A tryptophan on a helix near the end of the chain is the landmark of this site, with a tyrosine beside it and strands and loops close by. The target is a bacterial response regulator with a CheY-like receiver domain and a helix-turn-helix DNA-binding domain, although the sequence may cover only one domain. The binder is a helical miniprotein of 92 residues.

Target: MEDRTINILLVEDDEVDVMNVRRAFKKNQIANPLYIAENGLKALAMLRSQDGEPPVVPPKRRLILLDLNMPQMNGLEFLHELRADPQLKAIPVIVLTTSDEDRDKLEAYNLSVAGYILKPVTFSKFIEVVSALNKYWMLCEMP

Starting binder: SSRAERIIEKFAKAVMKEIDKMTALSEEERDALFISVMTGFILFALEGSDEIANALLAKLKKKAKETKDKEVKKRLKEIIKLLKEAVKEMKQ

All structures and outcomes here are computed predictions, not measurements. Binder helix 2 runs from target W137 across P92 and I94 to V129 and K125, while helix 1 lies against target Y136, L139 and C140. Each candidate carries substitutions in the parent, the best binder so far.

The first candidate is M16R, in helix 1, where the methionine rests against target C140. The variant is predicted to bind more strongly and becomes the parent. Arginine keeps the same partner, so the contacts alone do not explain the gain.

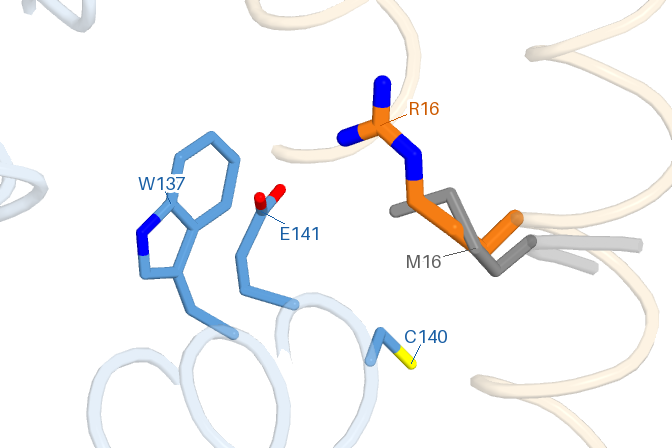
M16R beside target W137, C140 and E141, with the old side chain gray, the new one orange and target residues blue. The close-ups each come from a single predicted structure, whose polar contacts are dashed; the discussion ignores those that don't recur across predictions.

In E5L+F34Y+L43Q+E47L, the original glutamates pair with target K135 and K125, F34 lies against target W137 and C140, and L43 meets target G115, K125 and V129. The predicted effect is much weaker binding. Both salt bridges vanish, and Y34 and Q43 form hydrogen bonds to the target backbone at Y136 and Y116. These bonds probably cannot repay the lost pairings and leucine packing, though no single substitution can be blamed.

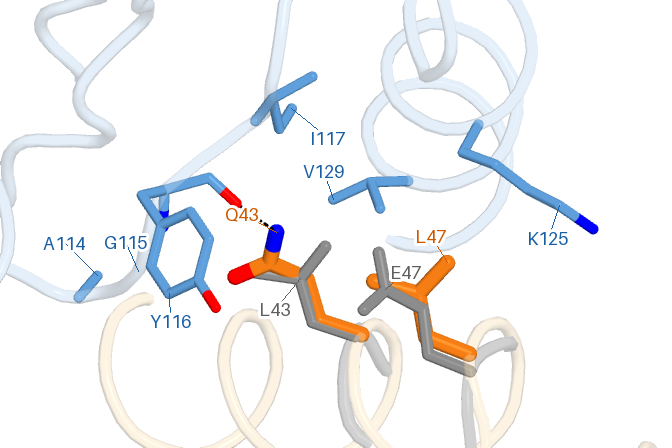
L43Q and E47L with target G115, Y116, K125 and V129.

E47D shortens the helix 2 side chain that pairs with target K125. The binder ranks below the parent in predicted affinity. Aspartate keeps the salt bridge, but binder K59 loses its hydrogen bond to the backbone of target V113. Reaching the lysine with a shorter arm may pull the binder slightly out of place.

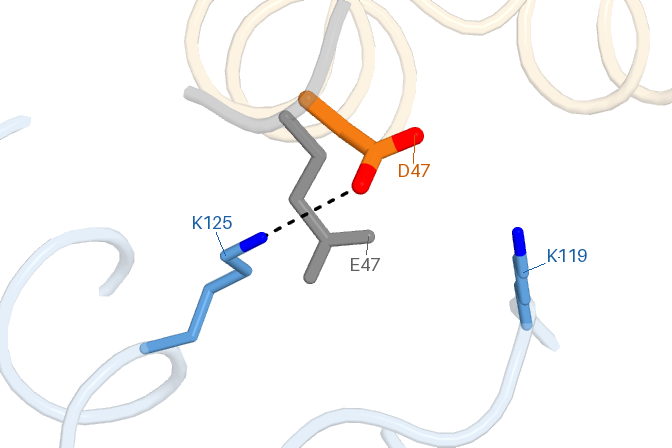
E47D with target K119 and K125.

R16Y+F34Y changes two residues that touch target C140, with F34 also against W137. Predicted affinity falls sharply. The binder shifts, leaving Y16 without a stable partner and Y34 only grazing target K119, while binder A12, T39 and L43 lose contacts. The tyrosines together seem not to fit the original arrangement.

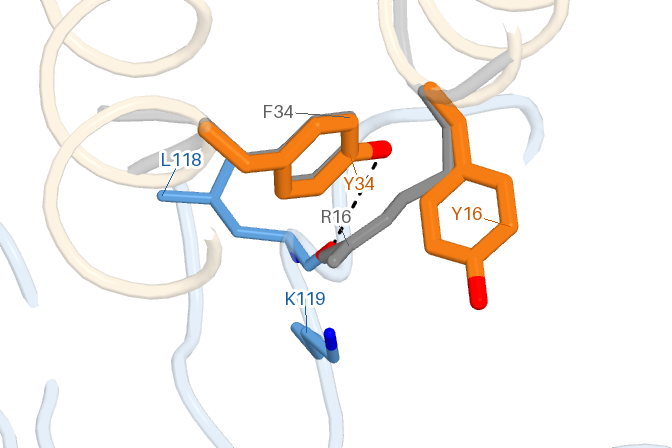
R16Y and F34Y near target L118 and K119, with the old binder laid onto the new pose.

In S36E+E51R, the helix 2 serine skims target P92 and A114, and the helix 3 glutamate pairs with target R103. This variant appears to bind more strongly in the model and becomes the parent. E36 settles against target A114, while R51 has no lasting contact. The added packing may help, but a gain despite a lost salt bridge is not well explained.

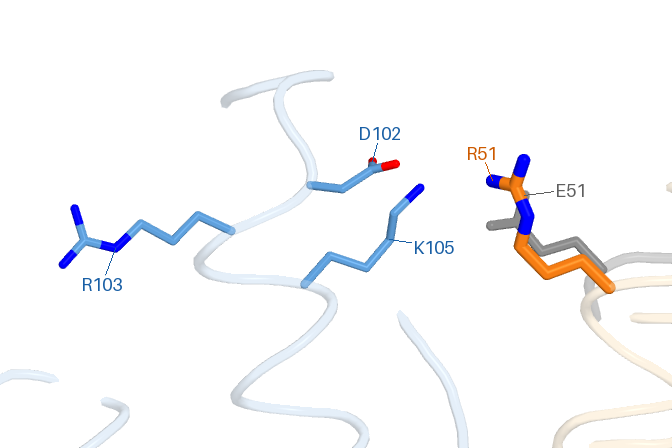
E51R with target D102, R103 and K105.

E5P+E36K+M38Y+L56F replaces the partners of target K135 and A114, a methionine brushing target L133 and Y136, and a helix 3 leucine with no regular contact. The expected result is far weaker binding. K36 bonds to target S112 and Y38 lies against target A132, L133 and Y136, but P5 and F56 find no partner, and binder E9, R16 and F34 lose contacts with target L139 or C140. Proline may distort helix 1, or the bulky tyrosine may lever it away.

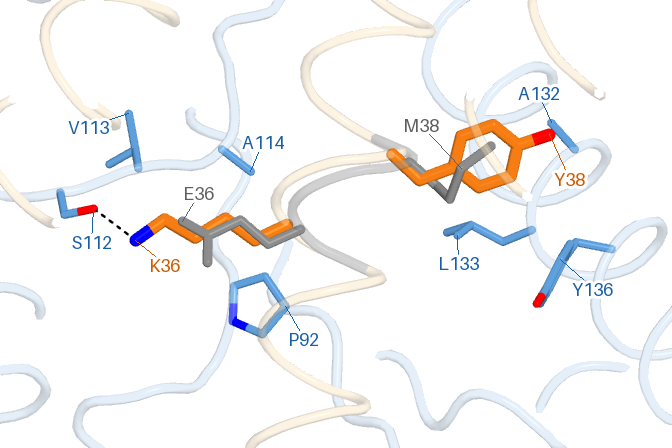
E36K and M38Y with target S112, A114, A132, L133 and Y136.

In I8R+A12Y+E36W+I42V, I8 and A12 start against target Y136, E36 against target A114, and I42 against target V129, A132 and L133. The candidate is predicted to rank far below the parent. R8 hydrogen-bonds to target Y136, Y12 stays against it, W36 spreads over target P92, V113 and A114, and binder R16 pairs with target E141. V42, however, no longer reaches L133. Crowding by the larger side chains and thinner packing at 42 are both plausible causes.

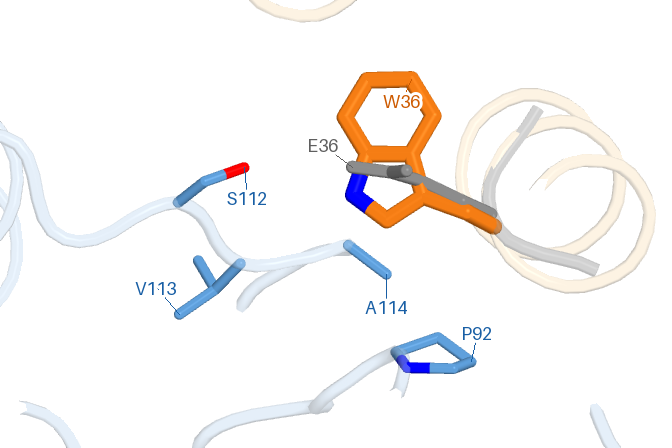
E36W with target P92, S112, V113 and A114.

D31G+I35V trims two helix 2 residues that touch target R61 and W137, with I35 also reaching target I6 and P92. Computed affinity declines. Glycine scarcely meets W137, and valine keeps P92 and W137 and gains target L133, but gives up I6 and R61. The smaller pair probably underfills this region, and glycine may also loosen the helix.

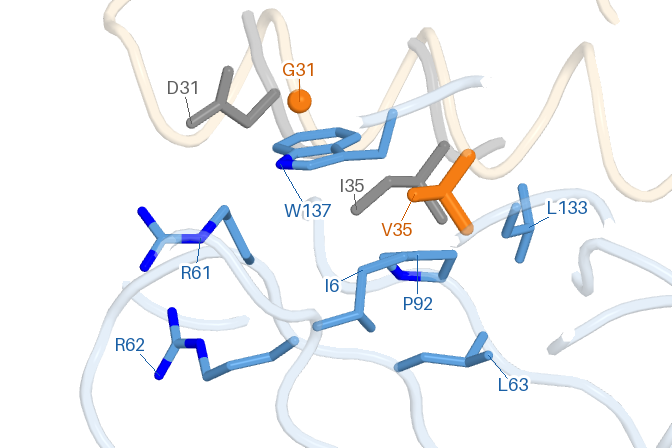
D31G and I35V with target I6, R61, P92, L133 and W137.

I8V+L46F alters the residues lying against target Y136 and E128, respectively. The variant seems to bind about as strongly as the parent in the model, and is not kept. Valine retains its partner, phenylalanine adds target V129, and binder E5 loses its salt bridge to target K135. Both positions appear to accept nonpolar side chains of another size.

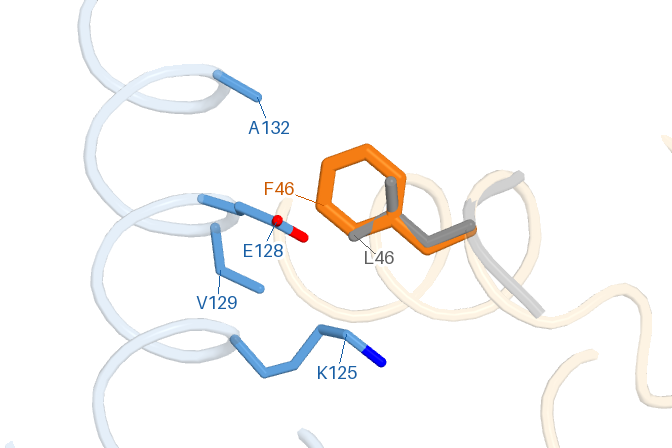
L46F with target K125, E128, V129 and A132.

In A32V+K59R, the alanine touches target A90, and the lysine leans on target V113 and bonds to its backbone. Binding is predicted to be neither stronger nor weaker, so the parent stays. V32 adds target P92, and R59 keeps the bond while extending to target S112 and A114. The binder's E5 salt bridge is again lost, which may offset these additions.

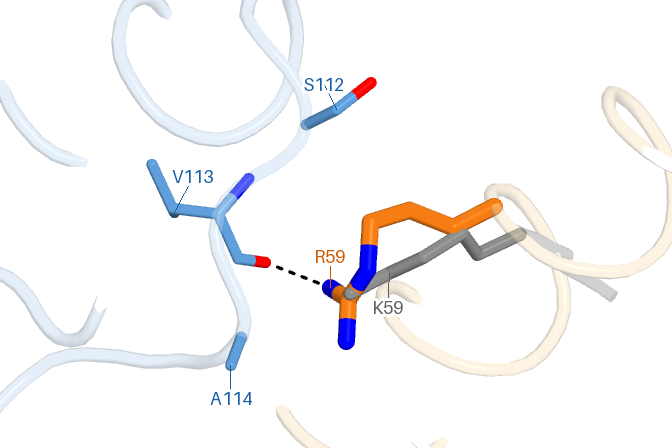
K59R with target S112, V113 and A114.

E9N+E36D shortens one glutamate against target Y136 and L139 and another against target A114. The binder is expected to rank alongside the parent, which is retained. N9 keeps only Y136, while D36 touches target P92 as well as A114. Neither glutamate had a salt bridge to lose, which may explain the tolerance.

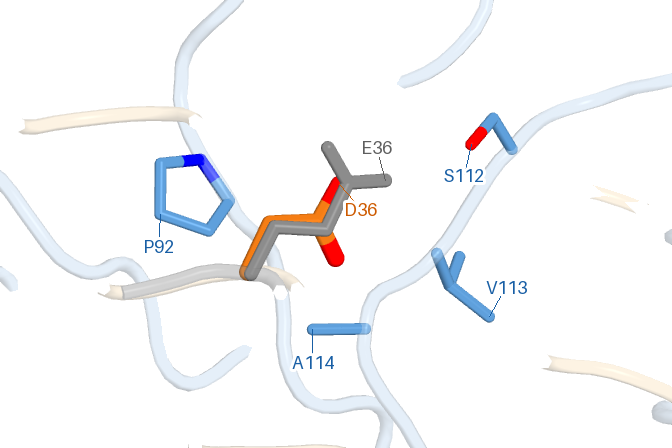
E36D with target P92, S112, V113 and A114.

F34E+I35Q+L46A+E47P changes both ends of the helix 2 contact face: F34 and I35 around target W137, and L46 and E47 at target E128 and K125. Predicted affinity drops steeply. The binder cannot be placed reliably, so its new contacts are unknown. Polar groups beside the tryptophan and a proline in the helix are plausible liabilities.

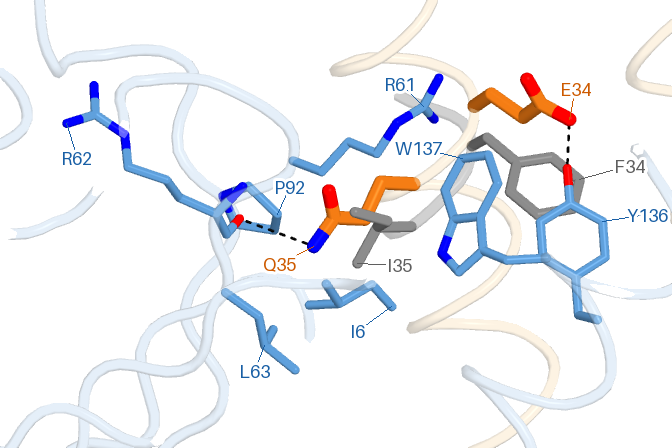
F34E and I35Q with target I6, R61, P92, Y136 and W137.

I42R+L46K puts positive charges where isoleucine meets target V129, A132 and L133 and leucine meets target E128. The modelled variant binds far less strongly. R42 turns toward target Y136 and hydrogen-bonds to it, keeping A132 but leaving V129 and L133. K46 makes no lasting contact, even with the glutamate nearby. New polar contacts from binder E5 and E9 apparently cannot replace the nonpolar cover on this target helix.

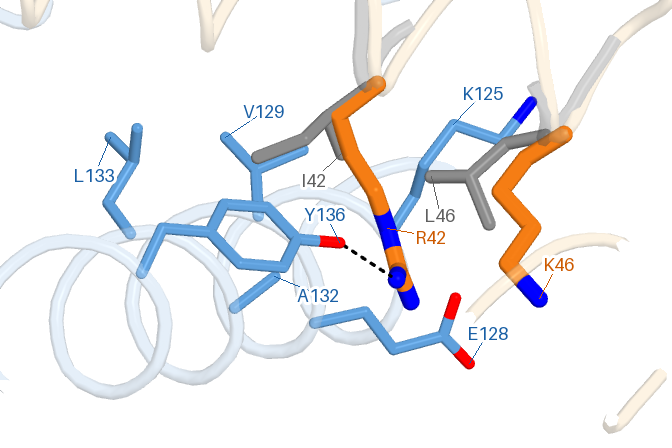
I42R and L46K with target E128, V129, A132, L133 and Y136.

In I8L+G40A+A55L+K59N, I8 touches target Y136, G40 grazes target A114, A55 has no regular partner, and K59 bonds to the backbone of target V113. The predicted effect is stronger binding, and this candidate becomes the parent. L8 and A40 behave much as before, while L55 reaches target V113 and Y116, and N59 keeps the backbone bond and adds one to target S112. Binder K13, E36 and L43 also gain contacts. Closer engagement of helix 3 is a likely reason, though no substitution is isolated.

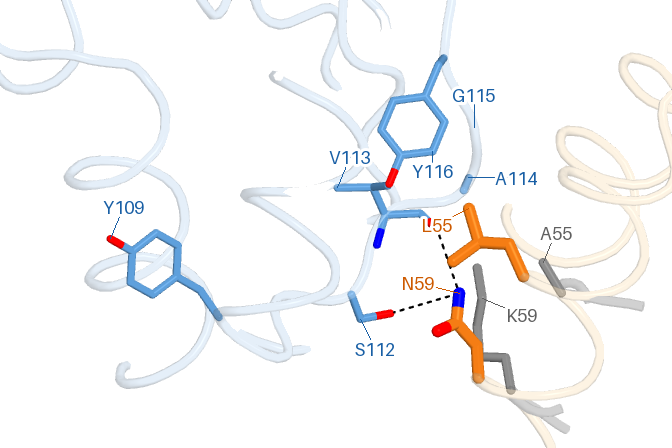
A55L and K59N with target S112, V113, A114 and Y116.

E28Y+F34L+I42Q+L43I spans helix 2. E28 touches target K60, bonds to the R61 backbone and pairs with R62; F34 covers target W137 and C140; I42 and L43 flank target V129. The binder ranks below the parent in predicted strength. Y28 keeps only K60, L34 only W137, Q42 loses target L133, and I43 trades its partners for target I94. The cost is probably shared between lost polar bonds and poorer packing.

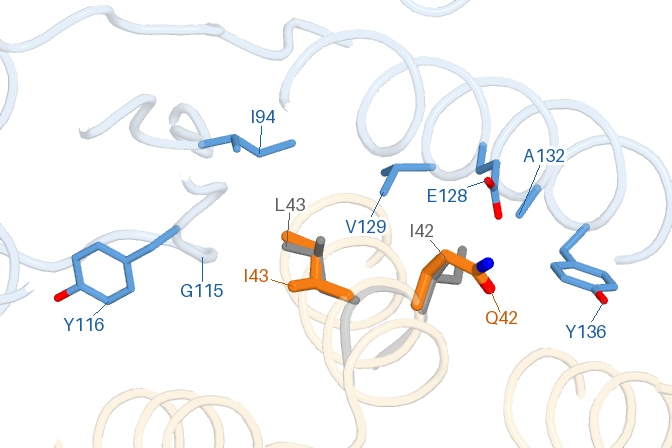
I42Q and L43I with target I94, G115, V129 and A132.

L8A+E9K changes helix 1 neighbors that touch target Y136 and L139, respectively. Computed affinity holds level, and the parent stays. Alanine still reaches Y136, and lysine lies against both residues. Position 9 seems to contribute through its carbon chain more than its charge.

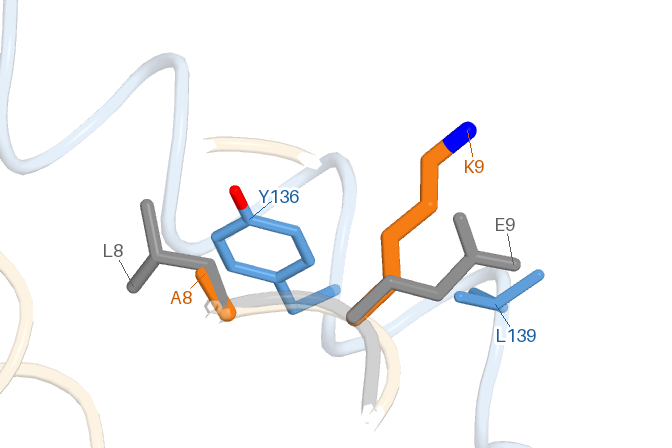
L8A and E9K with target Y136 and L139.

In F34S+E47F+R51E+L55I, F34 covers target W137 and C140, E47 pairs with target K125, R51 sits against the like-charged target R103, and L55 touches target V113 and Y116. The variant is predicted to bind about as strongly as the parent and is not adopted. S34 keeps only W137, I55 only Y116, and F47 lies along K125, while E51 restores the salt bridge to R103. That pairing and new contacts from binder A12, R16 and M38 may balance the losses, which include salt bridges from binder E5 and E27.

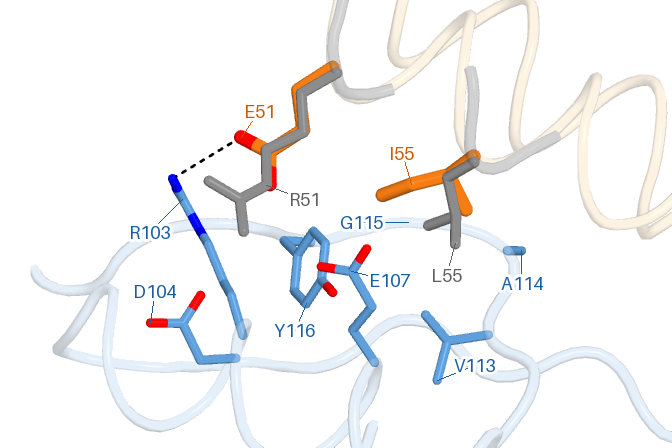
R51E and L55I with target R103, V113 and Y116.

E5K+L8I+I35S+L46Q replaces the partners of target K135 and Y136, the isoleucine nestled among target I6, R61, L63, P92 and W137, and the leucine against target K125 and E128. The expected effect is much weaker binding, and no dependable placement emerges. A small polar serine would leave the hydrophobic pocket at 35 unfilled, a plausible cause that cannot be separated from the other substitutions.

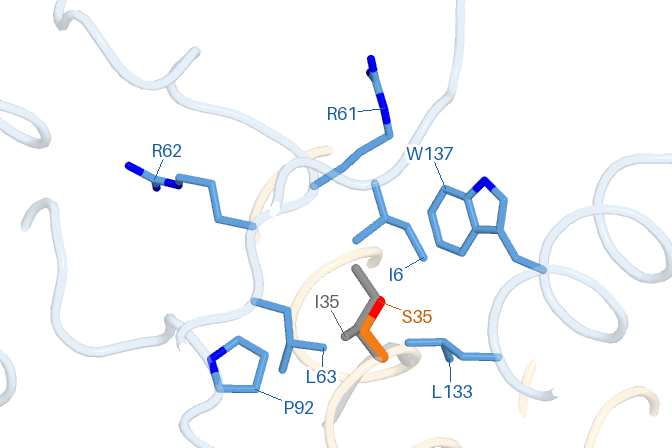
I35S with target I6, R61, L63, P92 and W137, with the variant laid onto the earlier design's pose.

The best design carries I8L+M16R+S36E+G40A+E51R+A55L+K59N. It is predicted to bind far better than the starting binder, with a confidently modelled interface.

Final binder: SSRAERILEKFAKAVRKEIDKMTALSEEERDALFIEVMTAFILFALEGSDRIANLLLANLKKKAKETKDKEVKKRLKEIIKLLKEAVKEMKQ

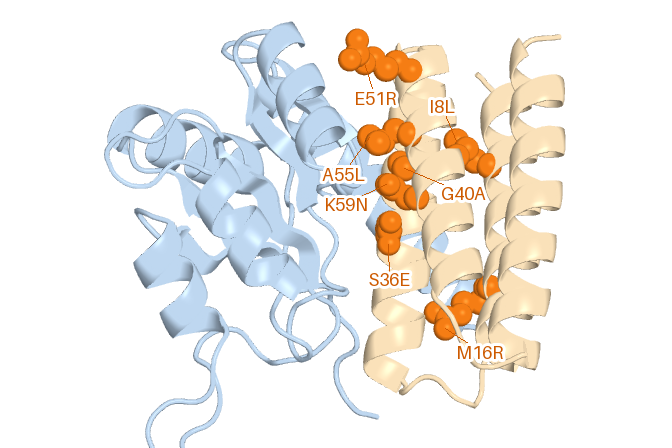
The final complex, with the target pale blue, the binder pale orange and side chains that differ from the start as orange spheres.

The predictions favor a nonpolar ridge on binder helix 2: isoleucine at 35 beside target P92 and W137, isoleucine at 42 over target V129, A132 and L133, and leucine at 43 toward target G115 and I117. Every candidate altering these positions fares worse, though always alongside other substitutions. Position 46 suits leucine or phenylalanine. At the rim, the favored binder has E28 and D31 near target R62 and R61, and glutamate rather than aspartate at 47 for target K125.

Away from that ridge, the predictions favor arginine over methionine at 16, near target C140, and support L55 and N59 together along target S112 to Y116. Binder positions 8 and 9 are more forgiving, and 36 accepts either acidic residue. The changes to avoid are polar or smaller residues in the ridge, prolines in the contact helices, tyrosine at 34, and several bulky additions at once, even when they bring new hydrogen bonds.